The starting design was a 123-residue nanobody (VHH), modelled against a HicB family antitoxin from a type II toxin-antitoxin system of Lactobacillus helveticus. It sat with CDR2 and CDR3 spread across a helical face of the target and the neighbouring loops and strands. All structures and binding effects here are predictions, not measurements, and they may be mistaken.

Target sequence, possibly a single domain of the protein: MILYFEKFHKNSDNQYEVSFPDLEPYAATYGDTLEEAIQSAHDSLTGYLLTEEDFHEEVPTPTDDPEKFKLKEPNFLVPVQVDLQLEREKEENKLVKKKL

Starting nanobody: DVQLVESGGGLVQPGGSLRLSCAASGFTLSKYNMGWFRQAPGKEREFIGGIRRYFDRIYYAVSVKGRFTISRDNSKNTLYLQMNSLRPEDTAVYYCAAAIRPFWINTEAYDYWGQGTLVTVSS

A model of the two together, with the target as the first chain:
């Protein structure tokens, strides 16, 4: 299990922008609703981690104290957890199904 | 060598349609996060939309959502931008870009860029 904090910001187009302060500029995404943004953020973080695993790169150490991010209202933090082994297995199963 | 080549630009009347192509060589396009950008004279490059490598998520800038459609043809290693209901403000040089890591709007995070194709929307 790998955990990073994500930062939410509602922009002037009423979209929820999501960034990962520890991964900047990478993995940023958005959703038109909060639910979509949460799912998109999980997908984006997973895609980042799978990519770094593919290239045998180290990932940044997650910040363990959310106060270090010094957020301005109305931005907020949400922790996101990824089971990278499970997500890799899901991706491998998709490739097998496409070959069939 | 990695190369991206845009084509399909030209002059079109307001309300018209145009399809841009981005042919990739030297790499497999489906293994990258792909984006379309545009740049009007005197302005910074603007994100239009993109396709993520993982989860096949496609997203669009608000300014083009509902009018532009992104697709790809993996057998031709080509990314497409279908532009409908074109407006004079869509006039720009259009670029495709590829990124190893997932990105959204940050141009500095894209690893490879095409040379661009000009789209002019005018009466």
């Amino acid at each position: 299990m790998i955990l990073y904090f994500e930062k939410f910001h509602k922009n002037s187009d009423n979209q929820y922008e999501v960034s990962f302060p520890d991964l900047e500029p990478y993995a940023a995404t958005y959703g038109d609703t909060l639910e979509e943004a949460i799912q998109s953020a999980h997908d984006s973080l997973t895609g980042y981690l799978l990519t770094e695993e593919d290239f045998h790169e180290e990932v940044p150490t997650p910040t363990d104290d959310p106060e270090k991010f010094k957020l301005k209202e109305p931005n907020f933090l949400v922790p996101v957890q990824v089971d990278l082994q499970l997500e890799r297995e899901k991706e491998e199963n998709k490739l097998v199904k496409k070959k069939l | 060598d990695v190369q991206l080549v845009e084509s399909g630009g030209g002059l079109v009347q307001p309300g018209g349609s145009l399809r841009l192509s981005c042919a990739a060589s030297g790499f497999t396009l489906s293994k990258y996060n792909m984006g379309w950008f545009r740049q009007a004279p005197g302005k910074e490059r603007e994100f239009i939309g993109g396709i993520r490598r993982y989860f096949d998520r496609i997203y669009y800038a608000v300014s083009v959502k509902g009018r532009f459609t992104i697709s790809r043809d993996n057998s031709k290693n080509t990314l497409y931008l279908q532009m409908n209901s074109l407006r004079p403000e869509d006039t720009a040089v259009y670029y495709c870009a590829a990124a190893i890591r997932p990105f959204w709007i940050n141009t500095e995070a894209y690893d490879y860029w095409g040379q661009g194709t000009l789209v002019t929307v005018s009466s």

Numbering is sequential along each chain and follows no antibody scheme. In CDR2, Arg52 hydrogen-bonded to target Ser44 and the backbone of Ala28, while Arg53 and Tyr54 both engaged target Asp54. Binder Phe55, Arg57 and Tyr59 added packing, and framework residues reached target Asp13, Tyr30 and Asp32. In CDR3, the stretch from Ile100 to Trp104 ran from target Phe55, past the loop around Tyr26, to the strands carrying Glu17 and Tyr30. This design was the first baseline, and a variant replaced the baseline only by ranking better.

The first variant, R53S with A109I, ranked worse. Binder Arg53 had formed a salt bridge with target Asp54, while Ala109 in CDR3 only grazed target Pro25 and Tyr26. The variant could not be placed reliably on the target. Losing the charge or adding bulk beside the target loop could each have been responsible.

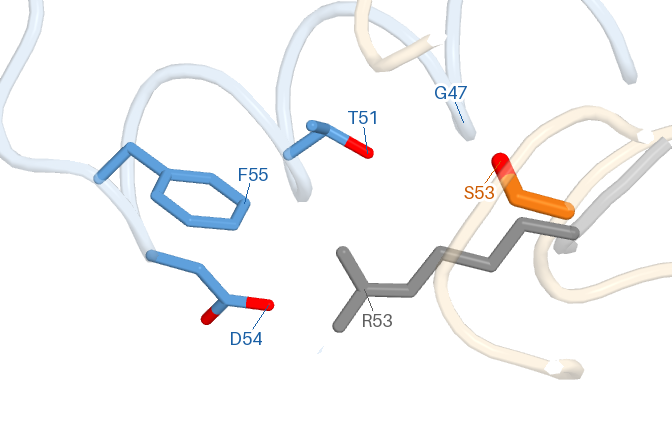
R53S is shown near target Thr51, Asp54 and Phe55, with the old side chain in gray, the new one in orange and target residues in blue. Each close-up shows one of several predicted models, with close polar atoms joined by dashes; the text goes by what most predictions agree on, which may be fewer bonds.

I100V in CDR3 was predicted to be harmless, leaving the baseline unchanged. Isoleucine and valine both rested against target Phe55. Valine is one carbon smaller but still branched and hydrophobic, which was apparently enough for this contact.

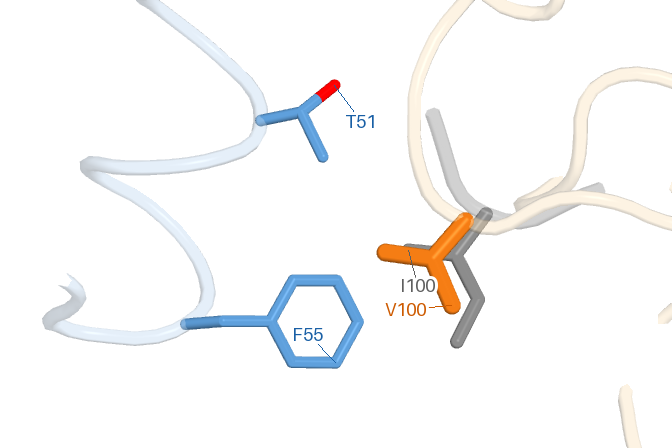
I100V is shown beside target Thr51 and Phe55.

Combining P102T and N106A in CDR3 gave a variant predicted to bind worse. Binder Pro102 had lain against target Gly47 and Tyr48 and shared a backbone hydrogen bond with Ala27, whereas binder Asn106 only brushed target Pro25. No dependable pose emerged. Proline restricts the backbone, so threonine may have loosened the loop, although its effect was not separated from that of N106A.

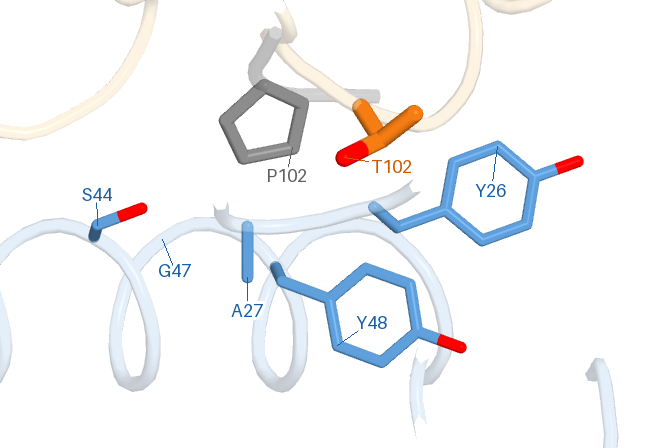
P102T is shown among target Tyr26, Ala27, Gly47 and Tyr48.

R52K with R101G was predicted to be harmful. Binder Arg52 had linked target Ala28 and Ser44, and binder Arg101 had lain along target Tyr26 and Tyr48 while pairing with Glu52. Lysine keeps the charge but lacks arginine's spread of hydrogen-bond donors, and glycine removes the side chain altogether. Either loss could have mattered, and the new pose was too uncertain to interpret.

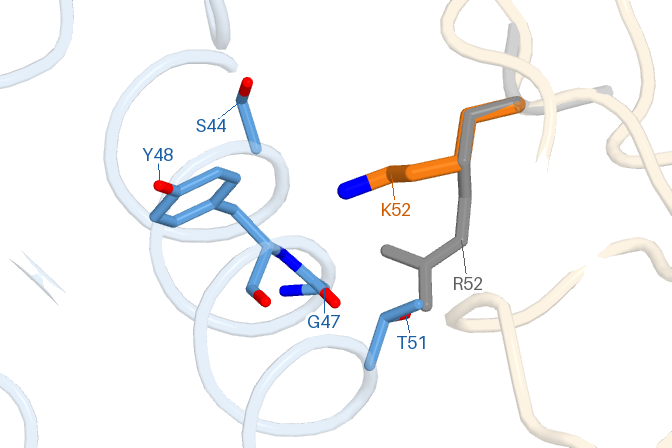
R52K is shown near target Ser44, Gly47, Tyr48 and Thr51, with the old binder laid onto the new pose.

The adjacent edits R101F and P102V ranked worse. Phenylalanine could not reproduce the salt bridge from binder Arg101 to target Glu52, and valine lacked the proline ring that had met target Gly47 and Tyr48. The variant had no convincing placement, suggesting that hydrophobic side chains alone could not stand in for this pair.

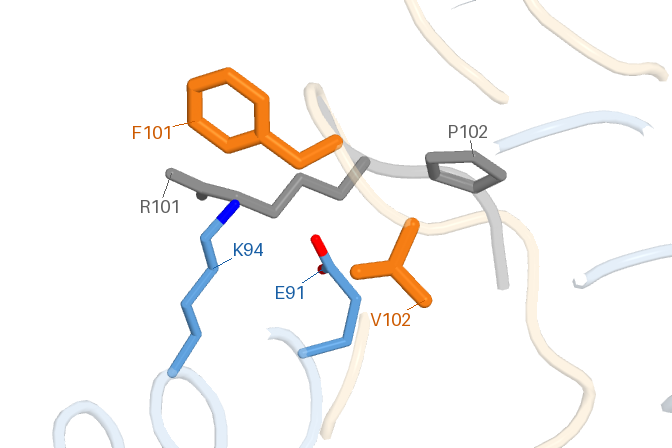
R101F and P102V are shown with target Glu91 and Lys94, the old binder superposed on the new pose.

With Y54F and Y59T in CDR2, the nanobody was predicted to bind worse. Binder Tyr54 had touched target Gly47, Leu50 and Glu91 and hydrogen-bonded to Asp54, while binder Tyr59 had leaned on target Tyr30. The edits removed a hydroxyl from the first position and a ring from the second. Both losses were plausible causes, but there was no trustworthy pose to examine.

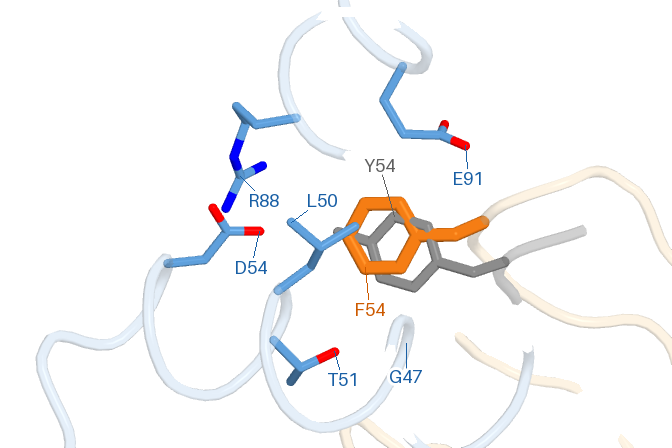
Y54F is shown with target Gly47, Leu50, Asp54 and Glu91.

R52E together with T107E ranked worse, so the starting design remained the baseline. Glutamate could not donate the hydrogen bonds that binder Arg52 had made to target Ala28 and Ser44. Thr107 in CDR3 had made no lasting contact. The variant's placement was unresolved, and its added negative charge probably also suited this acidic surface poorly.

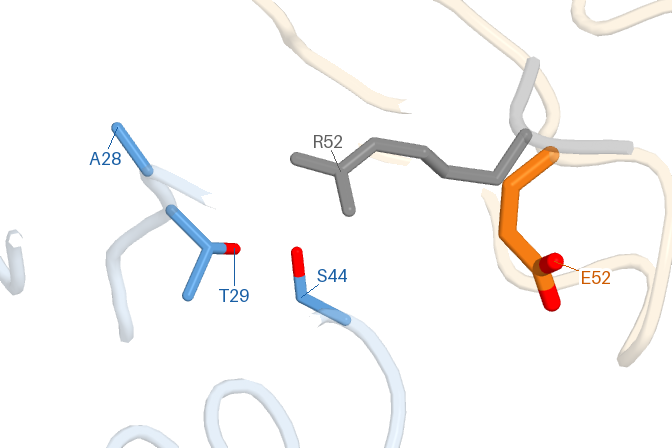
R52E is shown beside target Ala28, Thr29 and Ser44.

K31R with I105R ranked better, and both edits entered the baseline. Position 31 in CDR1 had no consistent target contact as either lysine or arginine. Ile105 in CDR3 had none either, but Arg105 formed a salt bridge with Glu17 on a target strand. That new charge pair was the likelier source of the gain, though neither edit was tried alone.

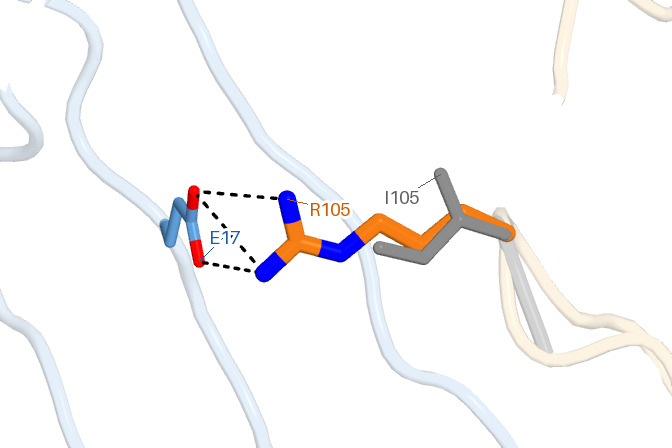
I105R is shown with target Glu17.

Y59L plus I100V was predicted to be helpful, and both were carried forward. In the baseline, binder Tyr59 had contacted target Tyr30 and hydrogen-bonded to Thr29 and Ser40. Leucine kept only the Tyr30 contact, while binder Val100 still met target Phe55. The earlier neutral result for I100V pointed toward Leu59, but the contacts did not explain why giving up hydrogen bonds came with a gain.

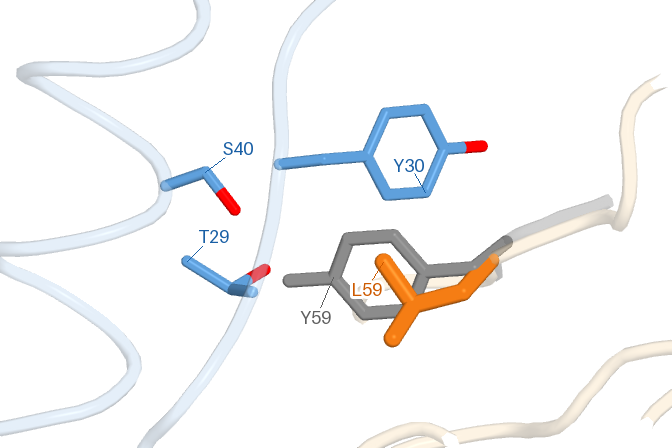
Y59L is shown with target Thr29, Tyr30 and Ser40.

The pairing of F55Q in CDR2 with the reversal V100I ranked worse. Binder Gln55 lay against target Asp43 and Thr46, as phenylalanine had, and binder Ile100 kept the contact with target Phe55. Elsewhere, binder Arg52 exchanged its hydrogen bond to the target Ala28 backbone for one to Thr29 and pressed against Ser44, and binder Asp56 gained a salt bridge with target Lys94. Binder Val62 and Trp104 lost their contacts with target Asp13 and Ala28, respectively. Replacing a rigid ring with a flexible polar side chain may have shifted how the nanobody sat, at a cost the new salt bridge did not cover.

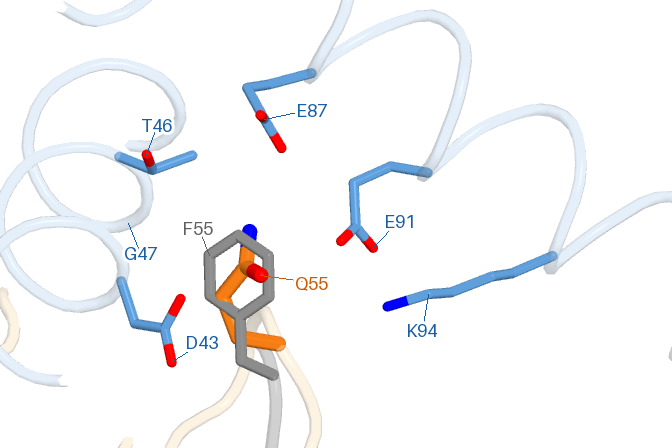
Binder edit F55Q is shown with target Asp43, Thr46, Glu91 and Lys94.

L59Y with R105P was predicted to bind far worse. Binder Leu59 had rested on target Tyr30 and binder Arg105 had paired with target Glu17, but the variant gave no credible pose. Tyr59 had been accommodated in earlier baselines, which made Pro105 the stronger suspect. It removed the positive charge and may have distorted the CDR3 backbone next to Trp104.

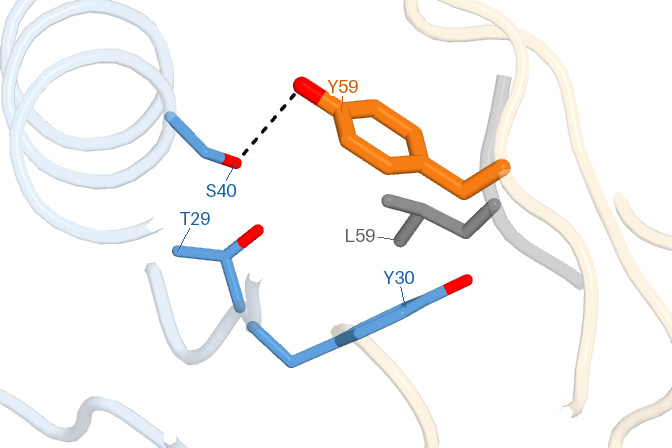
L59Y is shown beside target Thr29, Tyr30 and Ser40.

On its own, V100I ranked about the same, and the baseline kept valine. Either side chain reached target Phe55. The two again looked interchangeable, implying that F55Q had been the costly edit when it was paired with V100I.

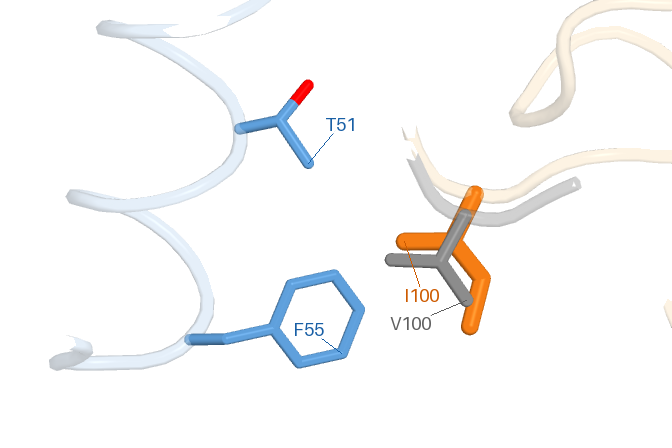
V100I is shown next to target Thr51 and Phe55.

R53H in CDR2 was predicted to be harmless and was not carried forward. The salt bridge from binder Arg53 to target Asp54 disappeared, and histidine made no persistent contact in its place. That bridge therefore seemed dispensable, and lost charge alone became a weak explanation for the result of R53S with A109I.

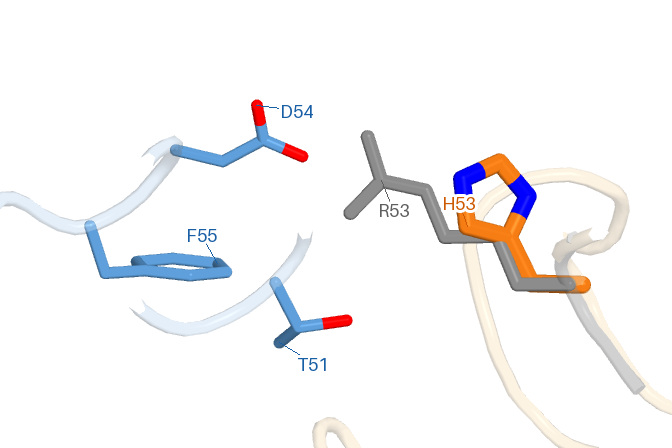
R53H is shown with target Thr51, Asp54 and Phe55.

A variant carrying P102L and F103W in CDR3 ranked far worse. In the baseline, binder Pro102 met target Ala27, Gly47 and Tyr48, and binder Phe103 lay against target Pro25, Tyr26 and Ala28. The new complex could not be modelled with confidence. Both replacements were larger, so crowding was possible, as was a loss of the loop shape set by proline.

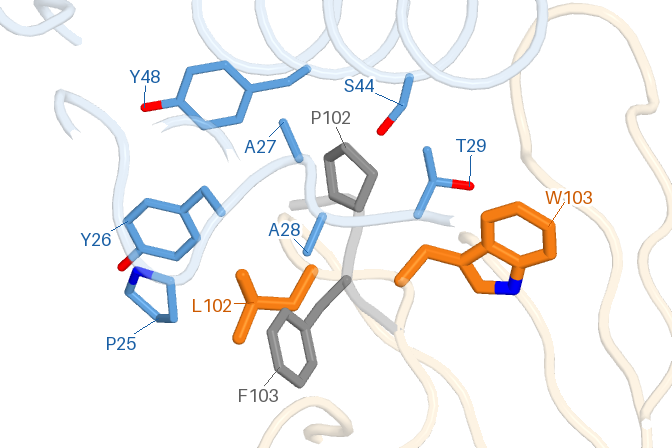
P102L and F103W are shown among target Pro25, Tyr26, Ala27, Ala28 and Tyr48.

At the same positions, P102S with F103Y was predicted to be very harmful. No reliable pose showed what became of the contacts with the target loop and helix. Serine is small, so crowding at binder position 102 could not account for every result there. Variants with threonine, valine, leucine and serine had all lost ground, consistent with a need for proline itself, although each carried a second edit.

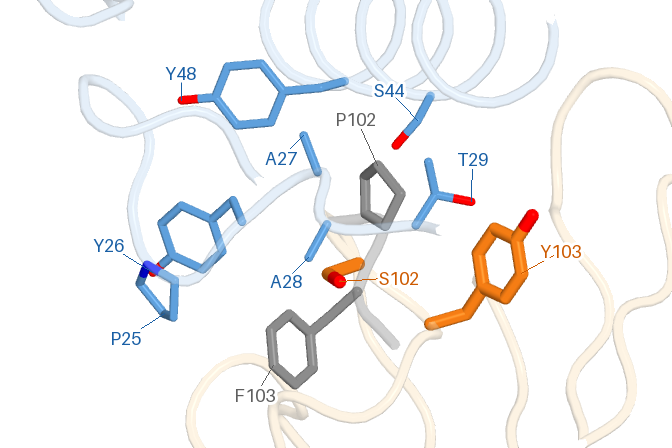
P102S and F103Y are shown with target Pro25, Tyr26, Ala27, Ala28 and Tyr48.

The single edit F103I ranked far better and became the baseline. Where binder Phe103 had touched target Pro25, Tyr26 and Ala28, isoleucine touched only Tyr26, but binder Asn106 and Ala109 now settled against target Pro25. The smaller, branched side chain may have let the rest of CDR3 fit more closely around the target loop.

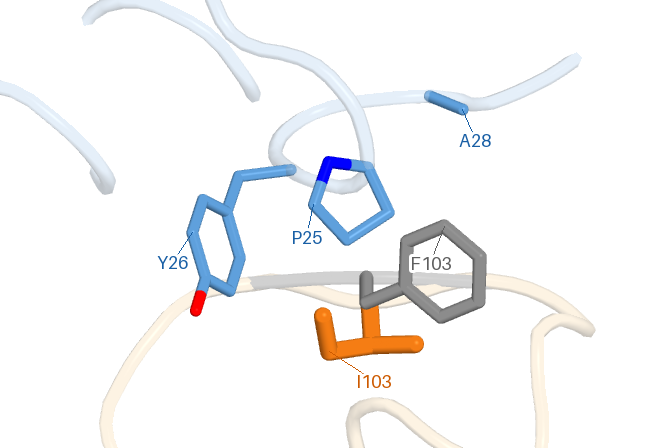
F103I is shown beside target Pro25, Tyr26 and Ala28.

That variant was the best overall, carrying K31R, Y59L, I100V, F103I and I105R. It ranked far better than the starting design, and its interface was predicted with moderate confidence.

Final nanobody: DVQLVESGGGLVQPGGSLRLSCAASGFTLSRYNMGWFRQAPGKEREFIGGIRRYFDRILYAVSVKGRFTISRDNSKNTLYLQMNSLRPEDTAVYYCAAAVRPIWRNTEAYDYWGQGTLVTVSS

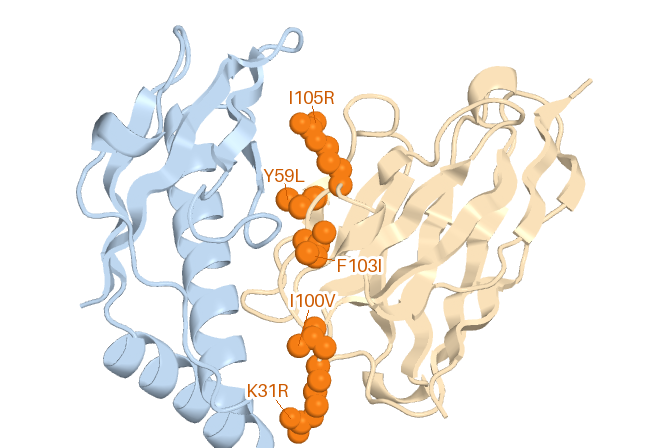
The whole final complex is shown with the target in pale blue, the binder in pale orange and the side chains that differ from the start as orange spheres.

The predictions favored a binder that combined close hydrophobic packing with positive charges facing the target's acidic residues. In CDR3, that meant valine or isoleucine at 100 against target Phe55, arginines at 101 and 105 for target Glu52 and Glu17, and proline at 102 between the target loop and helix. Binder Trp104 covered the target strands, and a compact aliphatic side chain, isoleucine, at 103 against target Tyr26 gave the clearest gain from a single edit.

In CDR2, the favored set was Arg52 donating hydrogen bonds to target Ala28 and Ser44, aromatic Tyr54 and Phe55 on the helical face, and Leu59 against target Tyr30. Binder Arg57 and Lys65 paired with target Asp43 and Asp32 but were never varied, while binder position 53 accepted histidine. The predictions disfavored glutamine at binder position 55, proline at 105, and variants that replaced Arg52, Tyr54, Arg101 or Pro102 or enlarged the aromatic side chain at 103. Those cautions all came from paired edits, with the most repeated support for keeping Pro102.